The target was a DUF1579 domain-containing protein from Actinomycetes, with this sequence: MALFGQFIGTWDLRVRFFDRDGAVVSDEAGVWSFGWVLDGRAVQDVLIYPRAGEDHVGARSIGTSLRRYDQVTDTWSVIWIGAVSGTQIALTARAAGDGILLEGPDVDGSPLRWTFTDITPESFHWQGRIQDTDGTWRLEQDMRARRRPEVS

The starting binder was a 125-residue nanobody: DVQLVESGGGLVQPGGSLRLSCAASGRTSSTYLMGWFRQAPGKEREFVVAITRNGFTYDAVSLEGRFTISRDNAKNTVYLQINSLRPEDTAVYYCASGSRAHMFLFIRGRSDPYWGQGTLVTVSS

The site spanned several target strands and loops. It offered nonpolar side chains such as Phe17, Val84, Ile89 and Val107 among the acidic Glu28, Asp106, Asp108 and Asp132 and the basic Arg20. The nanobody met it mainly through CDR3, supported by CDR1 and CDR2. Residues are numbered sequentially along each chain, not by an antibody scheme.

All structures and effects on binding described here were computed rather than measured, and may be mistaken. Each step made substitutions in the reference, the best nanobody so far, and was judged against it.

The first step was Leu105Val in CDR3, where leucine had rested against the target's Phe17 and Ser26. The variant was expected to bind about equally well, and the reference stayed. Valine kept only the Phe17 contact, suggesting that reaching Ser26 mattered little.

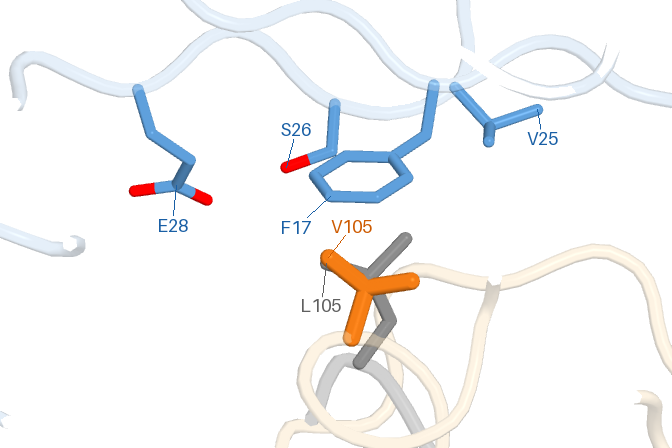
Leu105Val, with the old side chain in gray, the new one in orange, and target residues including Phe17 and Ser26 in blue. Throughout, dashed lines are the polar contacts of just the one model drawn; some don't hold up in repeat predictions, and the text doesn't count them.

Step two combined Phe56Trp + Arg100Ala. Phe56 in CDR2 had touched target Gly86, while Arg100 in CDR3 had lain against target Thr87 and Ile89 and formed a salt bridge with Asp106. A far weaker binder was expected, and the pair was dropped. The variant could not be placed reliably on the target. Losing the salt bridge was a plausible cause, though the bulkier tryptophan may have contributed.

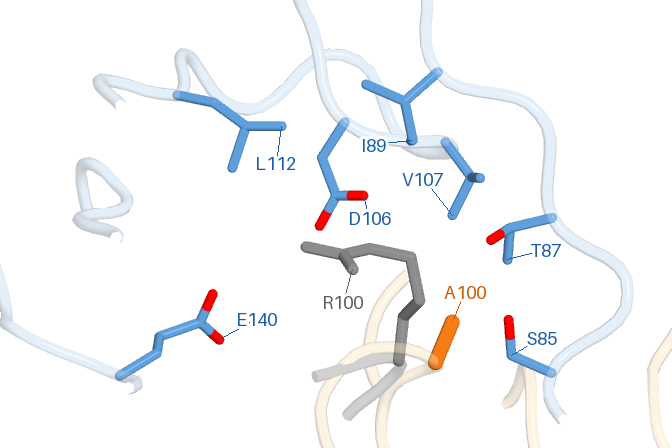
Arg100Ala beside target Thr87, Ile89 and Asp106.

Next came Phe56Leu + Phe104Leu, replacing the ring beside target Gly86 and a CDR3 ring that met target Tyr49, Pro50 and Ser61. Predicted binding hardly changed, so neither was kept. Leu56 grazed target Val84, Ser85 and Gly86, and Leu104 settled against Tyr49, Arg60 and Ser61. The binder's Tyr58 traded packing on target Val57 for a hydrogen bond to the Val84 backbone. Smaller hydrophobic side chains seemed tolerable, at least together.

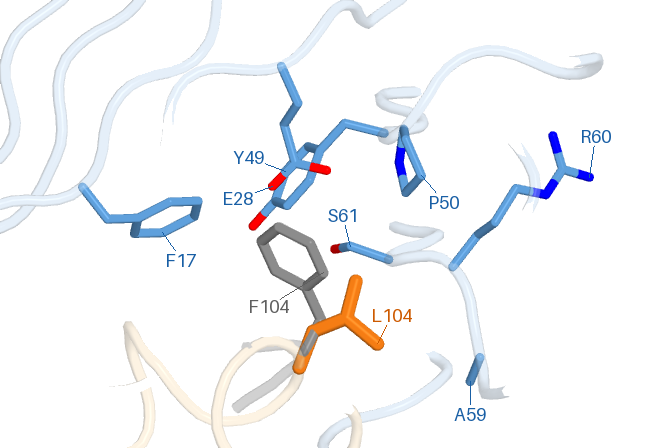
Phe104Leu among target Tyr49, Pro50, Arg60 and Ser61.

Step four, Arg100Met + Asp112Trp, changed two charged CDR3 residues. Arg100 had paired with target Asp106, and Asp112 had paired with target Arg20 while sitting near the like-charged Asp19. This variant was expected to be a much weaker binder and was set aside. No dependable binding geometry emerged. Removing both ion pairs probably cost more than any relief of repulsion, but the individual effects could not be separated.

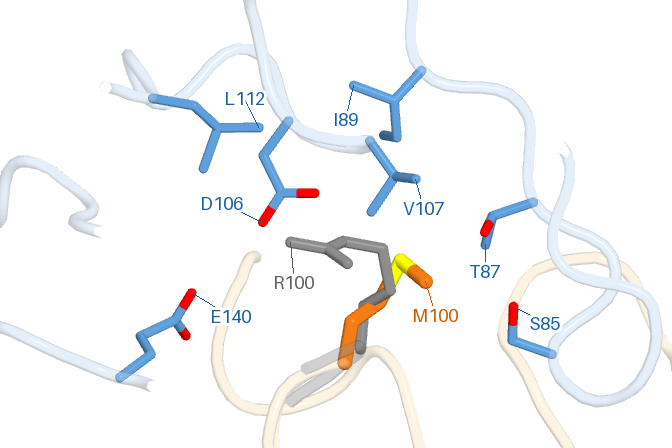
Arg100Met, overlaid on the earlier design's pose, near target Thr87, Ile89 and Asp106.

Step five made Tyr58Phe + Leu105Val. Tyr58 in CDR2 had leaned on target Val57 and hydrogen-bonded to its backbone, and Leu105 had touched target Phe17 and Ser26. The result was expected to be a stronger binder and became the reference. Phe58 now lay against target Val84, Val105 retained target Phe17, and the binder's Phe56 left Gly86. Since Leu105Val alone had been neutral, the gain probably came from Tyr58Phe or the combination. Without its hydroxyl, the ring may have been freer to take up a nonpolar setting.

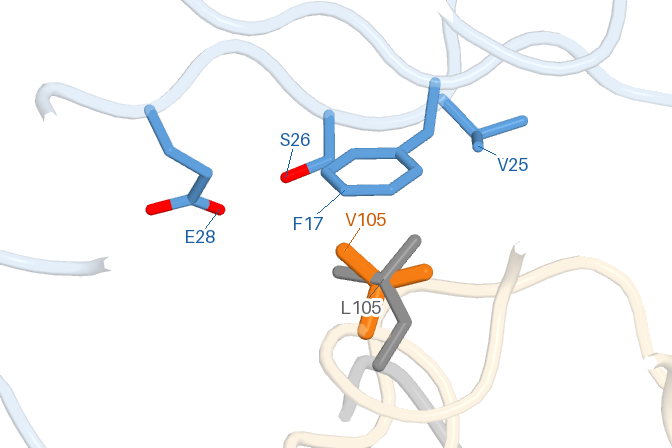
Leu105Val near target Phe17, Val25 and Ser26.

Step six turned to CDR1 with Tyr32Asp. In the new reference, this tyrosine hydrogen-bonded to target Ser85 and Thr87 and covered Val107. Expected binding fell sharply, and tyrosine stayed. The modelled complex was too uncertain to show new contacts. Aspartate was probably too short to replace the ring, and it brought negative charge toward an already acidic region.

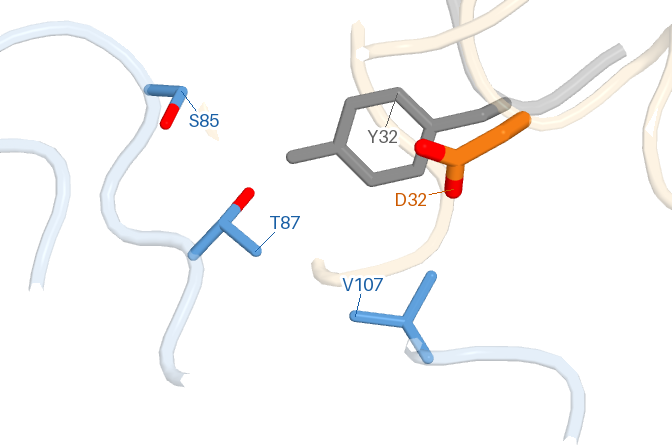
Tyr32Asp with target Ser85, Thr87 and Val107.

Arg27Asn + Asp112Tyr followed. Arg27 in CDR1 had formed a salt bridge with target Asp132, close to the like-charged Arg138, and Asp112 had formed one with target Arg20. The prediction was a far weaker binder, which was discarded. Its position on the target was unresolved. Neutral replacements could not preserve those ion pairs, a likely explanation, although either substitution might have dominated.

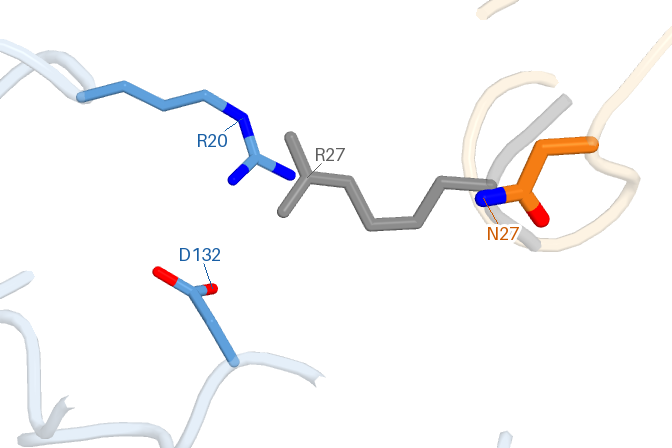
Arg27Asn with target Arg20 and Asp132.

Step eight was Ile107Val, at a CDR3 position with no consistent target contact. The variant was expected to be a stronger binder and was carried forward as the reference. Valine itself only brushed target Ala59, but other binder contacts shifted. Arg100 gained target Val107, Phe104 gained Ala59 and Arg60 while losing Ile62, and Phe58 eased away from Val84. Removing a methyl group may have let the loop seat better, an indirect effect.

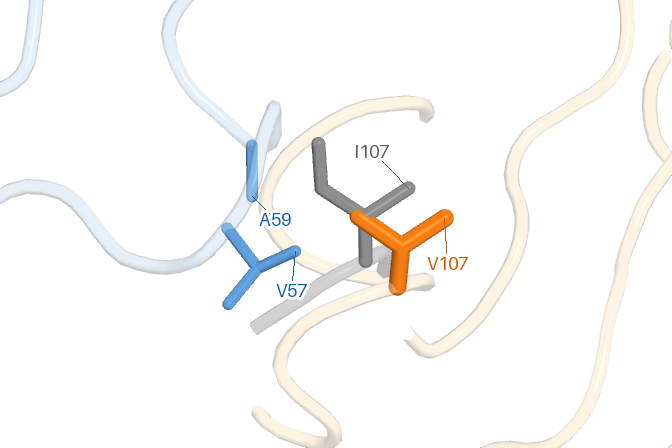
Ile107Val near target Val57 and Ala59.

Step nine tested Ser111Tyr + Tyr114Glu in CDR3, where serine had skimmed target Val25 and tyrosine had lain against target Arg20. A weaker binder was expected, leaving the reference unchanged. Tyr111 made fuller contact with Val25, and Glu114 formed a salt bridge with Arg20. These apparently favorable contacts did not explain the decline, though packing was lost elsewhere, between binder Thr28 and target Asp108 and between binder Asp112 and target Asp19.

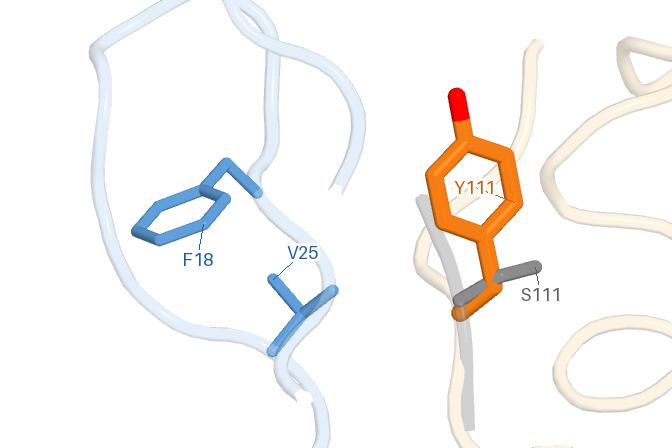
Ser111Tyr beside target Phe18 and Val25.

In step ten, Arg100Ile was made alone. The arginine had stretched across target Thr87, Ile89 and Val107 and paired with Asp106. The variant was expected to be a much weaker binder and was not kept. Isoleucine touched only target Ser85. Binder Tyr32 also lost its hydrogen bond to target Thr87, and binder Ala101 its contact with Glu140. A short, branched hydrophobe apparently supplied neither the reach nor the charge suited to this spot.

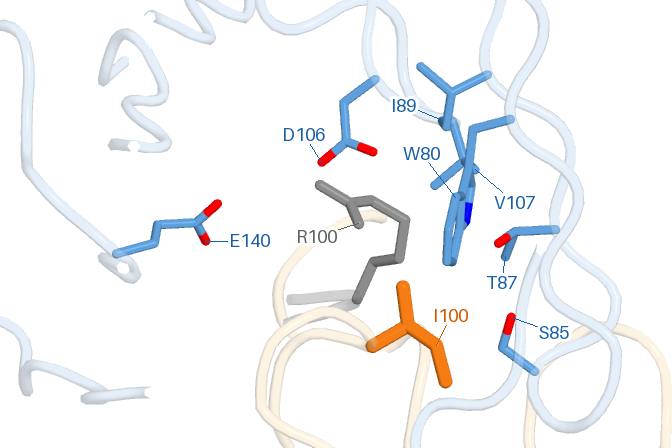
Arg100Ile among target Ser85, Thr87, Ile89 and Asp106.

Phe56Tyr then added a hydroxyl to the CDR2 ring, which by now rested on target Val84 and Ser85. Expected binding was essentially unchanged, and phenylalanine remained. Tyrosine made the same contacts with no new hydrogen bond, so its hydroxyl seemed to add little.

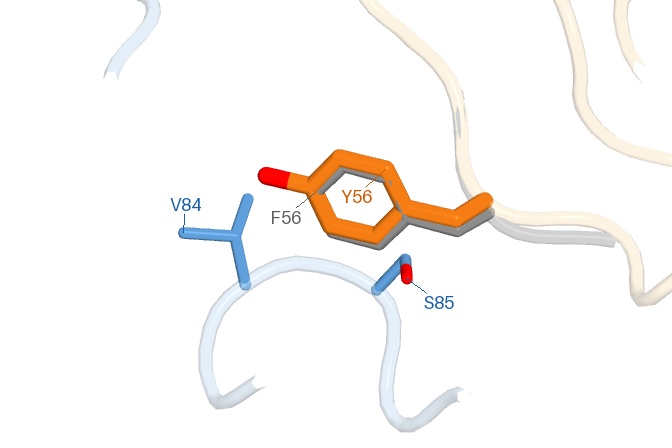
Phe56Tyr beside target Val84 and Ser85.

Step twelve joined Arg27Tyr + Ala101Ile. Arg27 had paired with target Asp132, and Ala101 in CDR3 had sat against target Glu140. Binding was predicted to be far weaker, so the reference stood. No trustworthy arrangement of the complex was found. The lost charge pair, crowding by isoleucine, or both could have been responsible.

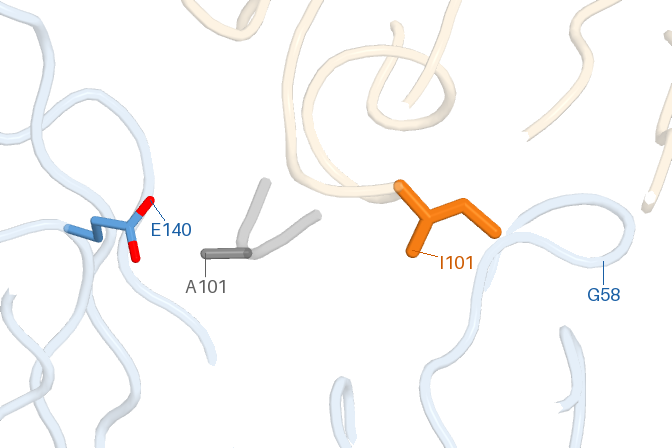
Ala101Ile, overlaid on the earlier design's pose, with target Gly58 and Glu140.

Step thirteen, Arg100His, again replaced the partner of target Asp106. A much weaker binder was expected, and arginine was retained. Histidine touched target Thr87 and Val107 and hydrogen-bonded to Asp106, but lacked the salt bridge and the Ile89 contact. Histidine is shorter and usually neutral, so this result, like the others at position 100, suggested a need for both length and positive charge.

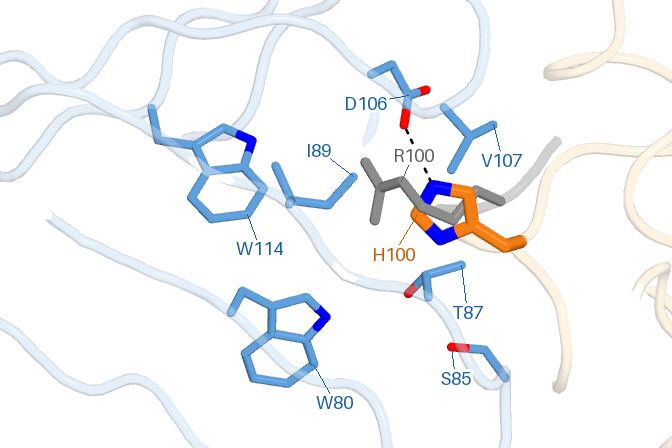
Arg100His among target Thr87, Ile89, Asp106 and Val107.

Phe58Leu + Met103Leu came next. Phe58 had lightly touched target Val84, and Met103 in CDR3 had rested on target Ser85. The pair was expected to give a far weaker binder and was dropped. Both leucines contacted target Val84, and Leu58 also reached Val57, but binder Arg100 lost packing against target Thr87 and Asp106. That disturbance may have outweighed the local gains, though it could not be assigned to either substitution.

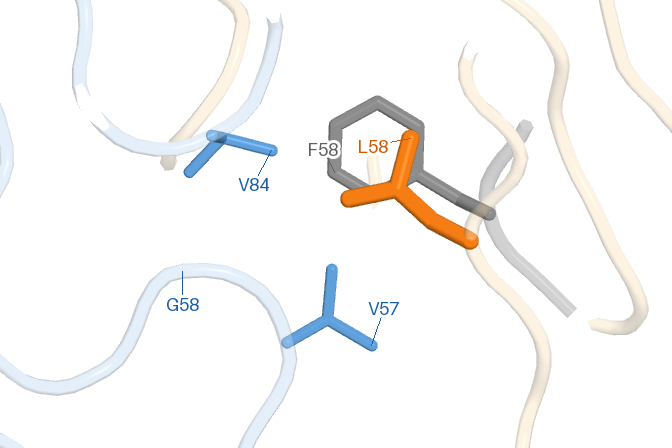
Phe58Leu near target Val57, Gly58 and Val84.

Step fifteen made Thr28Ser + Phe104His. Thr28 in CDR1 had both touched and hydrogen-bonded to target Asp108, while Phe104 had nestled against target Ala59, Arg60, Ser61 and Val84. Expected binding dropped steeply, and neither substitution was adopted. Ser28 scarcely reached Asp108. His104 lay instead among target Phe17, Tyr49, Pro50 and Ala59 and hydrogen-bonded to Glu28, while binder Arg108 lost its hold on Pro50 and Ala59. The loosened CDR1 contact and the more polar, repositioned ring were both plausible causes.

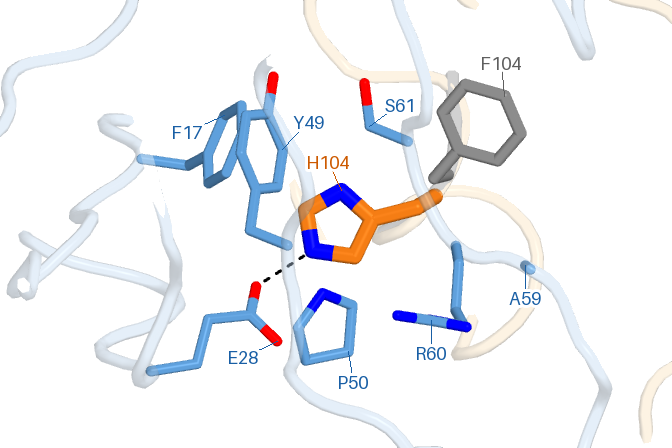
Phe104His among target Phe17, Glu28, Tyr49, Pro50 and Ala59.

The best design overall carried Tyr58Phe + Leu105Val + Ile107Val. It had a confidently modelled interface and was expected to be a far stronger binder than the starting nanobody.

Its sequence was: DVQLVESGGGLVQPGGSLRLSCAASGRTSSTYLMGWFRQAPGKEREFVVAITRNGFTFDAVSLEGRFTISRDNAKNTVYLQINSLRPEDTAVYYCASGSRAHMFVFVRGRSDPYWGQGTLVTVSS

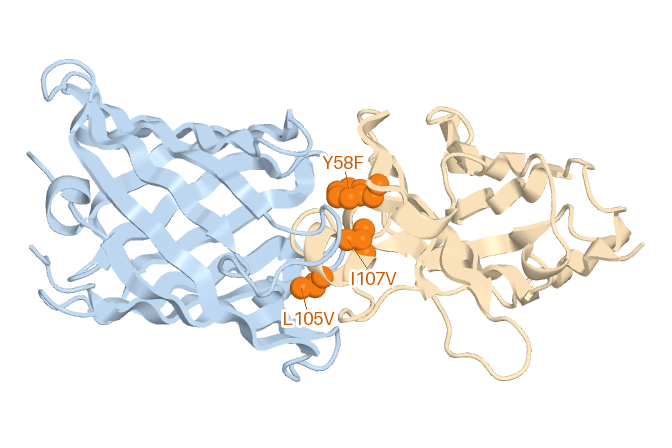
The whole final complex, with the target in pale blue, the binder in pale orange, and the side chains changed by Tyr58Phe + Leu105Val + Ile107Val as orange spheres.

For this target, the predictions favored a binder that preserved its charged and polar anchors. Single substitutions gave the clearest support to Arg100, long and positive against target Asp106, and Tyr32, an aromatic hydrogen-bonding residue against target Thr87 and Val107. Paired substitutions suggested, less firmly, keeping Arg27 opposite target Asp132, Asp112 and Tyr114 opposite Arg20, Thr28 at Asp108, and a small Ala101 at Glu140. The binder's His102, bonded to the target backbone at Phe18 and Glu140, and Arg108, paired with target Glu28, also carried the interface but were never varied.

Around these anchors, the predictions favored modest trimming that left nonpolar side chains: phenylalanine at binder position 58 and valine at 107, with valine tolerated at 105. Position 56 accepted tyrosine, and positions 56 and 104 together accepted leucine. The predictions disfavored removing existing salt bridges, placing aspartate at position 32, and gaining local contacts at the expense of established ones.